# Notebook: a nanobody against a Bacteroidales replication protein

## The two chains and the site

Target, a replication protein from Bacteroidales (possibly one domain of it): MNTRLSKKETMVYGNIEVMADVIGGNKYFTFAELYDFDLDNTKDELKEILNSLTEKGYLKSFNDFDKTYRVLK

Starting binder, a nanobody: EVQLVESGGGLVQPGGSLRLSCAASGRTSSINNMAWFRQAPGQEREFVAGILLRFGISLYADSVRGRFTNSRDNSKNTLYLQMNSLRAEDTAVYYCAAMSSLSAYALIQGLGIDYWGQGTLVTVSS

Modelled complex:
Amino acid sequence: MNTRLSKKETMVYGNIEVMADVIGGNKYFTFAELYDFDLDNTKDELKEILNSLTEKGYLKSFNDFDKTYRVLK
Amino acid sequence: EVQLVESGGGLVQPGGSLRLSCAASGRTSSINNMAWFRQAPGQEREFVAGILLRFGISLYADSVRGRFTNSRDNSKNTLYLQMNSLRAEDTAVYYCAAMSSLSAYALIQGLGIDYWGQGTLVTVSS
């Protein structure tokens, strides 16, 4: 499994870490929370990046309807 | 275009305080993030403190957390850095930075900074 991050994936994962640090460091966030925090991406771009981060083992996705993620690394 | 002008640097003894100012002028409505960076001789420029203007949220490097506080005067387009409990390792040229990007991570990493000031020297010495 390729776990190297692209430039876009690195930027999004970095923003997830900053968001957790400033809002609350519980390792969980929703898609809506991240989208509101990082508006440099369209919703579709962000979904693709989050799916890739999940596949690469950086996030865990919970309950597709809630679009909740947990930071694993 | 945007111009950033820092001021307030000087010589101070350890334990002392200084307040830096960064006055922004020009087309500032496009700026979404601002920060302070510093560079000591022989070192790379490093992130000190930043503000996400859309949220009013401040970010701090671990080395300055609890000692430095940034704030902004919206009426003057000025970013301030209050530096308390200064140490010799805080000696550096301090730079103001601004970007149109919304990315907080880019701000902290100094990636995609659109505007830099000329810098103001802070010397902490006995």

Residues are numbered sequentially along each chain as shown, not by an antibody scheme.

The site on the target combines helical residues, among them Met11, Asn15, Val18, Val22, Asp36 and Phe37, with the loop residues Leu39 and Asp40. The binder meets it with two loops. In CDR2, Leu52 and Phe55 lie against target Phe37, Ile57 against Val22 and Leu59 against Val18, while the Arg54 side chain bonds to the backbone of Asp36 and Phe37. In CDR3, Ser101, Leu102 and Ser103 run along Asp40, and Ala104 and Tyr105 sit over the helical residues around Asn15.

Structures and effects alike were computed from models of the interface; no experiment has tested them.

## CDR3 over Asn15 and Leu39

The first variant makes two changes in CDR3: threonine in place of Ala104 and asparagine in place of Tyr105. It is predicted to bind far more weakly, so the parent sequence stays the starting design. There, Ala104 nestles against target Val18 and Phe37, Tyr105 covers Met11, Gly14 and Asn15, and both backbones bond to Asn15. The variant's modelled placement is too uncertain to read new contacts. Losing the aromatic ring may matter, but the two changes cannot be separated.

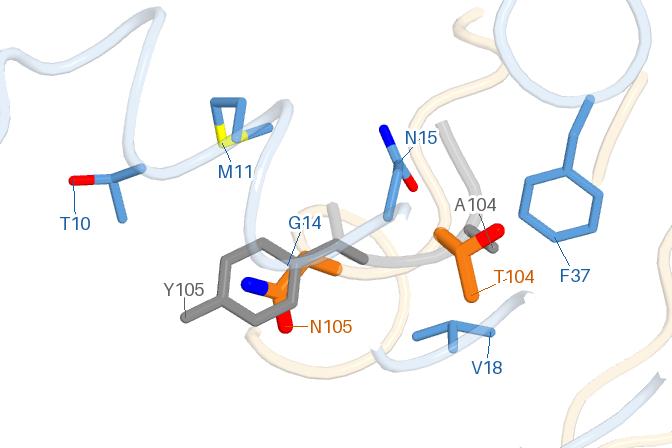
Asparagine at 105 and threonine at 104, laid onto the earlier design's pose near target Met11, Asn15, Val18 and Phe37 (old side chains gray, new ones orange, target residues blue). In every panel, a dashed line is a polar contact in that particular model; a bond that most other predictions lack is treated as absent in the text.

Next, histidine in place of Leu102 is paired with histidine in place of Tyr105. This variant comes out ahead in the prediction and becomes the parent sequence. His102 still lies against target Leu39 and adds a hydrogen bond to Asp40; His105 keeps the contacts Tyr105 had. Nearby, Arg54 forms a salt bridge with Asp36. A polar ring at 102 plausibly suits a spot that is part greasy, part acidic, though this pair alone does not show which change helps.

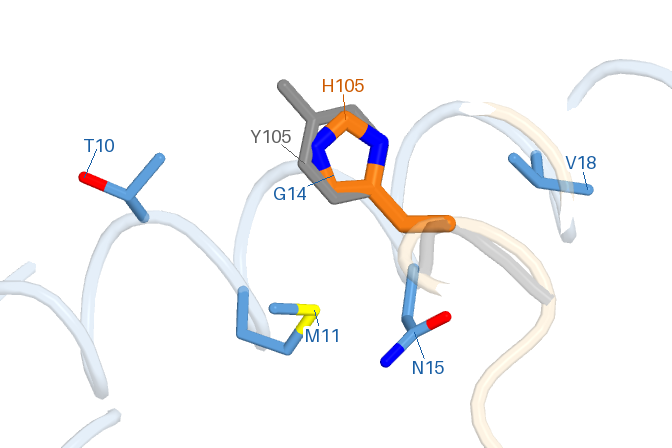
Histidine in place of Tyr105, with target Met11, Gly14 and Asn15.

## Arg54 in CDR2 and position 105 in CDR3

The following variant puts tyrosine in place of Arg54 and tryptophan in place of His105. It is predicted to bind more weakly, and the parent sequence stands. Trp105 keeps the earlier contacts and reaches target Thr10 as well. Tyr54 still touches Leu39 but gives up both the salt bridge and the hydrogen bond to Asp36. That loss of charge is a likely cost; the effect of tryptophan remains hidden behind it.

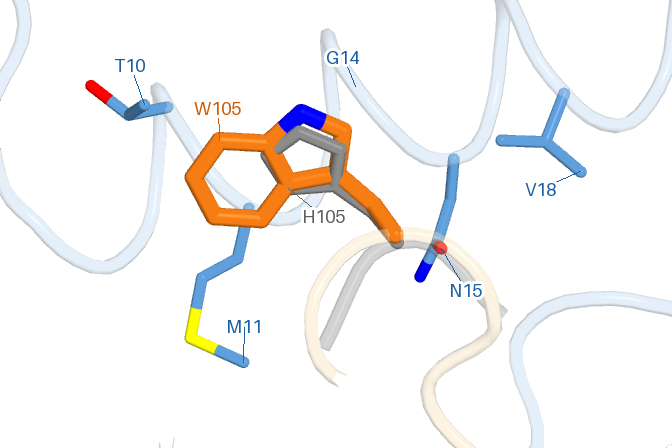
Tryptophan in place of His105, with target Thr10, Met11, Gly14 and Asn15.

Tyrosine in place of Arg54 is then tried alone. Again the variant comes out behind in the prediction and is not carried forward. Contact with target Leu39 survives, and binder Phe55 now reaches Leu39 too, yet nothing replaces the bonds to Asp36. An aromatic ring can cover a greasy neighbor but cannot supply arginine's positive charge, which probably explains the result.

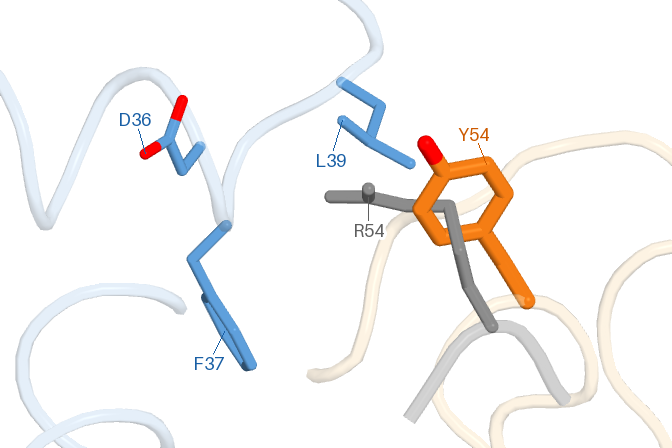
Tyrosine in place of Arg54, with target Asp36, Phe37 and Leu39.

Another CDR2 pair follows: tyrosine in place of Leu52 and lysine in place of Arg54. The prediction puts it far behind, leaving the parent sequence unchanged. Leu52 had rested against target Phe37, and Arg54 had held Asp36. The model gives no dependable position for either new side chain. Lysine keeps the positive charge, so charge alone does not rescue this pair, but the bulkier, more polar tyrosine could equally be to blame.

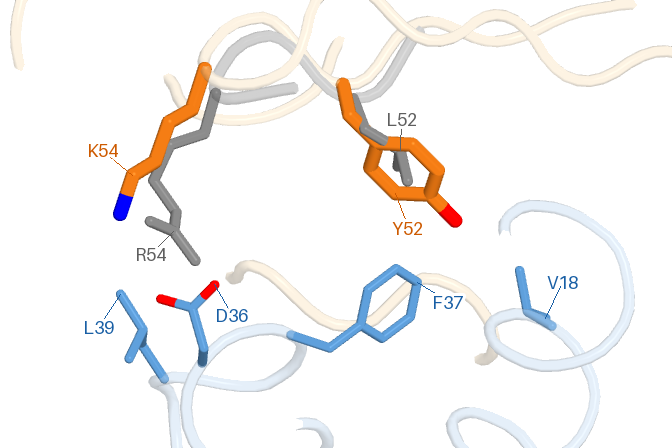
Lysine at 54 and tyrosine at 52, laid onto the earlier design's pose near target Asp36, Phe37 and Leu39.

Back in CDR3, the next change is tyrosine in place of His105, which restores the starting residue there while keeping His102. This variant is predicted to bind more tightly and becomes the parent sequence. Tyr105 makes the same listed contacts with target Met11, Gly14 and Asn15 as His105 did, and Ala106 even loses its touch on Met11. The contacts therefore do not explain the gain; tyrosine's larger aromatic ring may simply cover this patch better. The step also clarifies the earlier histidine pair: with position 105 back to tyrosine, histidine at 102 accounts for the whole predicted advantage over the starting design.

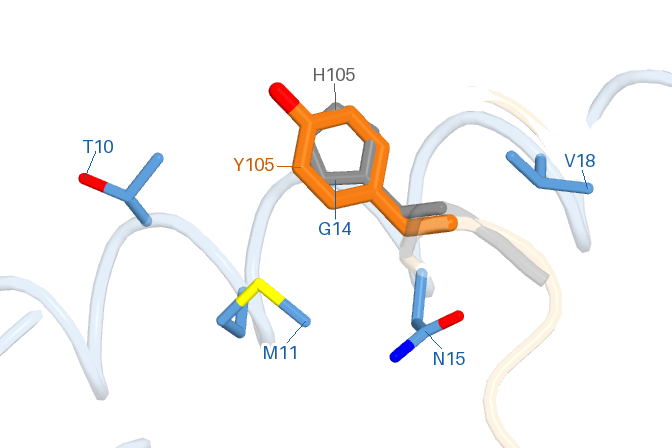
Tyrosine in place of His105, with target Met11, Gly14 and Asn15.

## Across Asp36, Phe37 and Val22

Leucine in place of Arg54 comes next. It comes out far behind in the prediction, and the parent sequence is kept. Both side-chain bonds to target Asp36 vanish, and Leu54 only grazes Leu39. A short greasy side chain offers nothing to an acidic partner, which fits the large predicted loss.

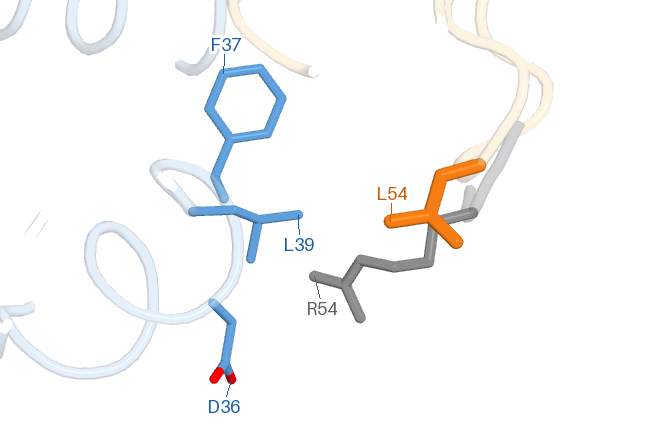
Leucine in place of Arg54, with target Asp36, Phe37 and Leu39.

In CDR3, methionine in place of Ala104 is predicted to bind far more weakly, so it is dropped. Ala104 sits close against target Val18 and Phe37, with its backbone bonded to Asn15. No reliable placement emerges for Met104. Its much longer side chain probably has too little room where alanine's single methyl group fits.

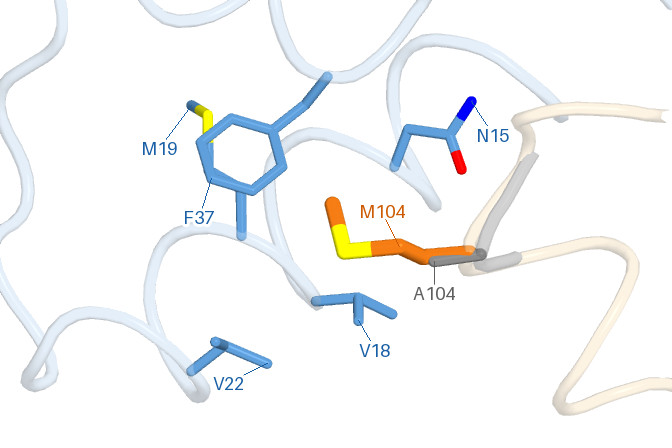
Methionine in place of Ala104, with target Asn15, Val18 and Phe37.

The next variant places lysine in place of Ile57, at the CDR2 position facing target Val22. It comes out behind in the prediction; the parent sequence remains. Lys57 still lies along Val22, and binder Leu52 joins it there, so contact is not what is missing. More likely, a charged side chain pays a price for resting against a greasy one.

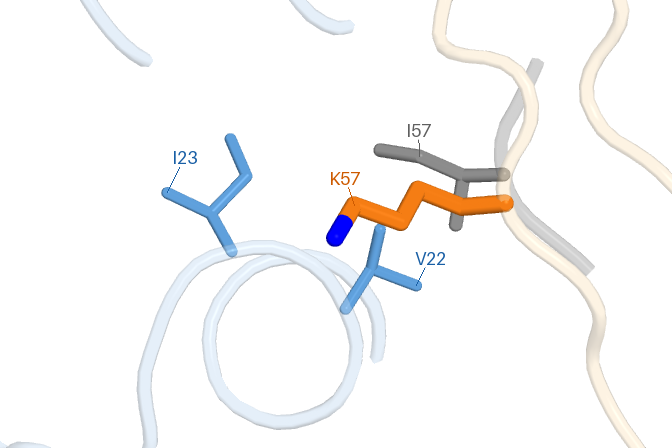
Lysine in place of Ile57, with target Val22 and Ile23.

Leucine in place of Phe55 is a smaller swap, from one greasy side chain to another. This variant is predicted to bind more tightly and becomes the parent sequence. Leu55 keeps the contact with target Phe37, while Leu59 elsewhere in CDR2 lets go of Val18. The contacts give no clear reason for the gain; a slimmer, non-aromatic side chain may fit better here.

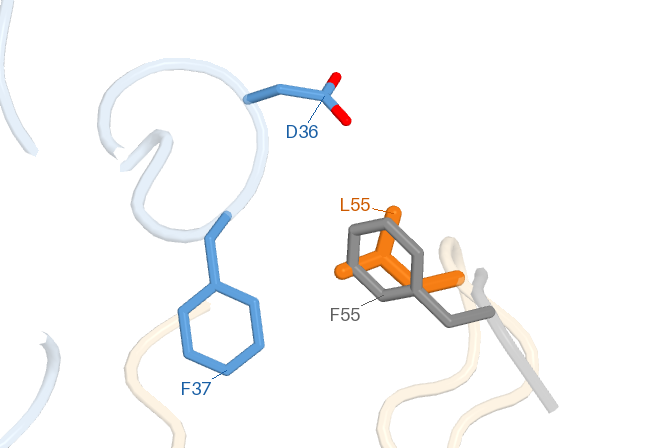
Leucine in place of Phe55, with target Asp36 and Phe37.

## The loops beside Leu39 and Asp40

At position 102 in CDR3, asparagine in place of His102 comes out behind in the prediction, and the parent sequence holds. His102 had rested against target Leu39 while its backbone bonded to Asp40. Asn102 keeps the backbone bond but loses Leu39. Being polar is apparently not enough: asparagine is smaller and lacks the ring.

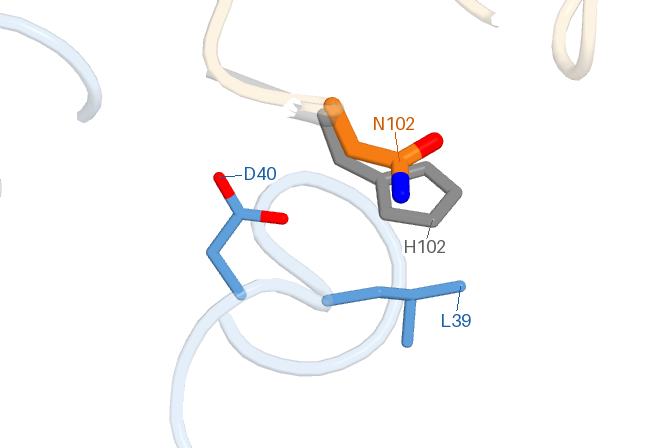
Asparagine in place of His102, with target Leu39 and Asp40.

Two CDR2 changes come together next, histidine in place of Arg54 and glycine in place of Leu55. The variant is predicted to bind far more weakly and goes no further. His54 still meets target Leu39 but loses both bonds to Asp36, and Gly55, having no side chain, loses Phe37. A new hydrogen bond from His102 to Asp40 does not make up for this. Either loss could matter, and their shares are unknown.

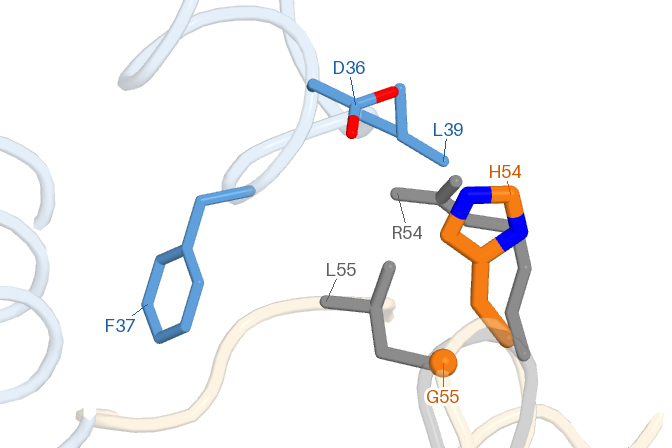
Histidine in place of Arg54 and glycine in place of Leu55, with target Asp36, Phe37 and Leu39.

Another pair spans both loops: tryptophan in place of Arg54 and glutamine in place of Tyr105. It falls far behind in the prediction, and the parent sequence stays. The parent's Tyr105 also reaches target Val18, beyond Met11, Gly14 and Asn15. Neither new side chain has a trustworthy position. The pair removes a positive charge and an aromatic ring at once, so the damage cannot be assigned.

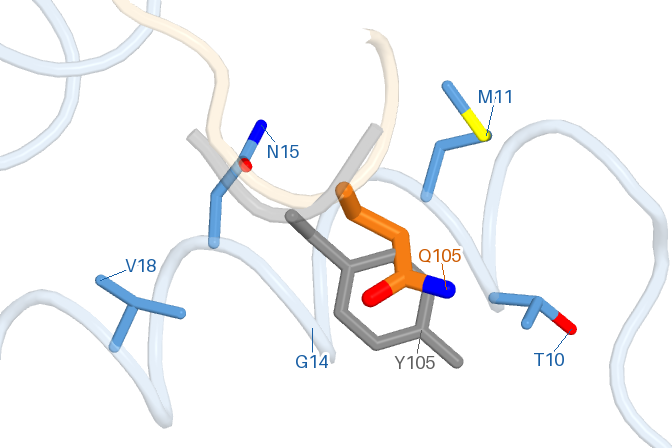
Glutamine in place of Tyr105, with target Met11, Gly14, Asn15 and Val18.

Asparagine in place of Arg54, tried alone, is also predicted to bind far more weakly, leaving the parent sequence as it was. Asn54 makes no bond to target Asp36 and just brushes Leu39, although His102 gains a hydrogen bond to Asp40. Asparagine is polar but short and uncharged, a plausible reason it cannot stand in for arginine.

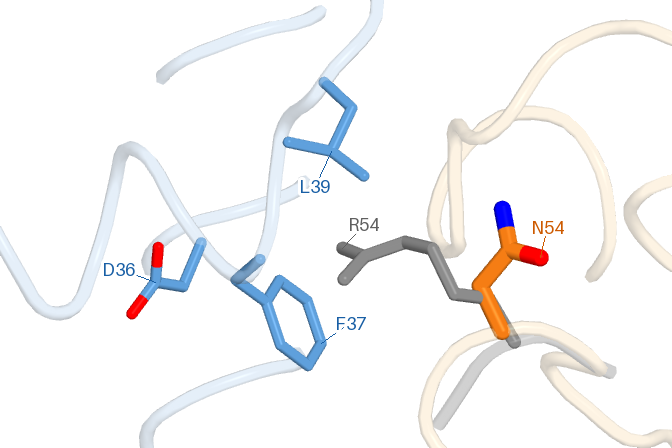
Asparagine in place of Arg54, with target Asp36, Phe37 and Leu39.

Position 102 returns with aspartate in place of His102. The prediction calls this variant about even with the parent sequence, which is retained. Asp102 loses the contact with target Leu39 and sits near the like-charged Asp38, but its side chain bonds to the backbone of Leu39, and its own backbone keeps Asp40. The new bond may roughly offset the repulsion and the lost contact.

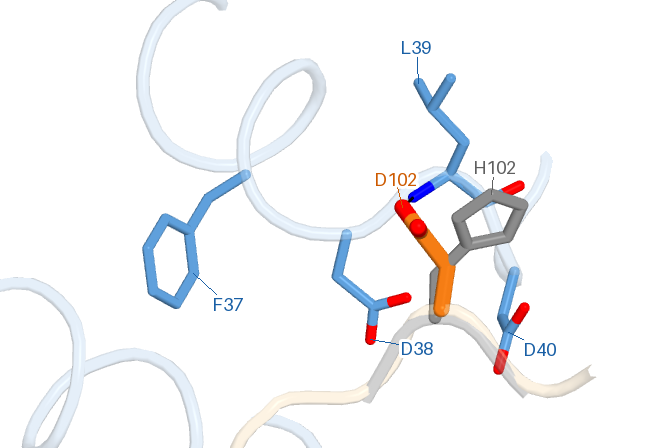
Aspartate in place of His102, with target Asp38, Leu39 and Asp40.

## From Met11 to Val22

Valine in place of Ala106, near the edge of CDR3's contact, comes out behind in the prediction and is not adopted. Both side chains only skim target Met11, and Tyr105 even gains Thr10. The contacts leave the result unexplained, though valine's extra bulk may be unwelcome.

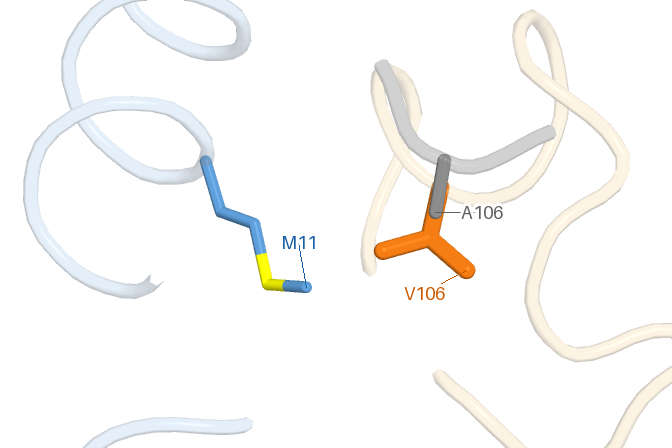
Valine in place of Ala106, with target Met11.

One more CDR2 pair sets phenylalanine in place of Arg54 and leucine in place of Ile57. It is predicted to bind far more weakly, and the parent sequence stands. Leu57 still covers target Val22 and Phe54 still meets Leu39, but the bonds to Asp36 are gone. That loss is the likelier cause, given how position 54 behaves alone, though leucine at 57 is not cleared.

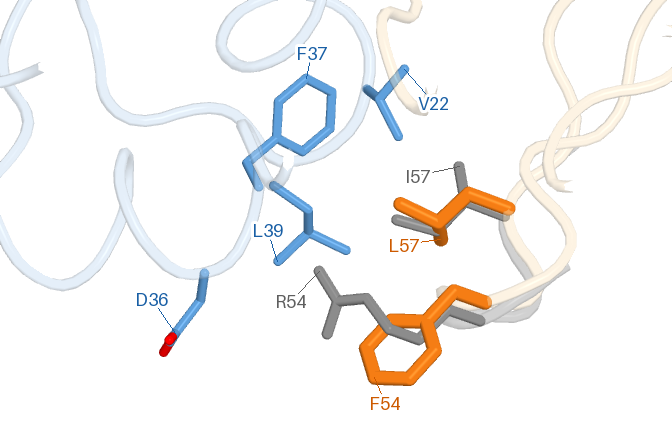
Phenylalanine in place of Arg54 and leucine in place of Ile57, with target Val22, Asp36 and Leu39.

## The resulting design

The best design overall carries two changes from the start, histidine in place of Leu102 and leucine in place of Phe55, and is predicted to bind far more tightly than the starting design.

Final binder: EVQLVESGGGLVQPGGSLRLSCAASGRTSSINNMAWFRQAPGQEREFVAGILLRLGISLYADSVRGRFTNSRDNSKNTLYLQMNSLRAEDTAVYYCAAMSSHSAYALIQGLGIDYWGQGTLVTVSS

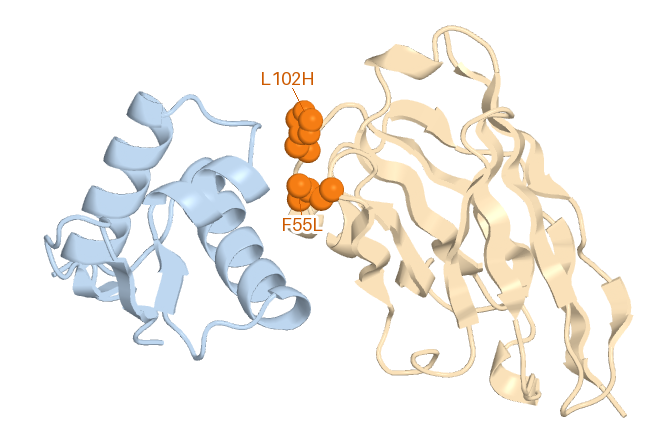
The whole final complex, target pale blue and binder pale orange, with the side chains that differ from the start as orange spheres.

## What this target wants from a binder

The predictions favor arginine at binder position 54, where it pairs with target Asp36 and also covers Leu39. Tyrosine, leucine and asparagine each fail there alone; lysine was tried only alongside another change, so it remains open.

Around Phe37 and Val22, they favor greasy side chains: leucine over phenylalanine at 55, and isoleucine over lysine at 57. Leucine at 52 also lies on Phe37, but its one replacement came in a pair.

In CDR3, position 104 favors alanine over the bulky methionine, and 106 favors alanine over valine. Tyrosine suits 105 better than histidine; tryptophan, asparagine and glutamine there were never tested alone. At 102, histidine is favored over leucine and asparagine, with aspartate about equal.

What to avoid, then, is giving up the positive charge facing Asp36, putting charge against Val22, or crowding the tight spot between Val18 and Phe37.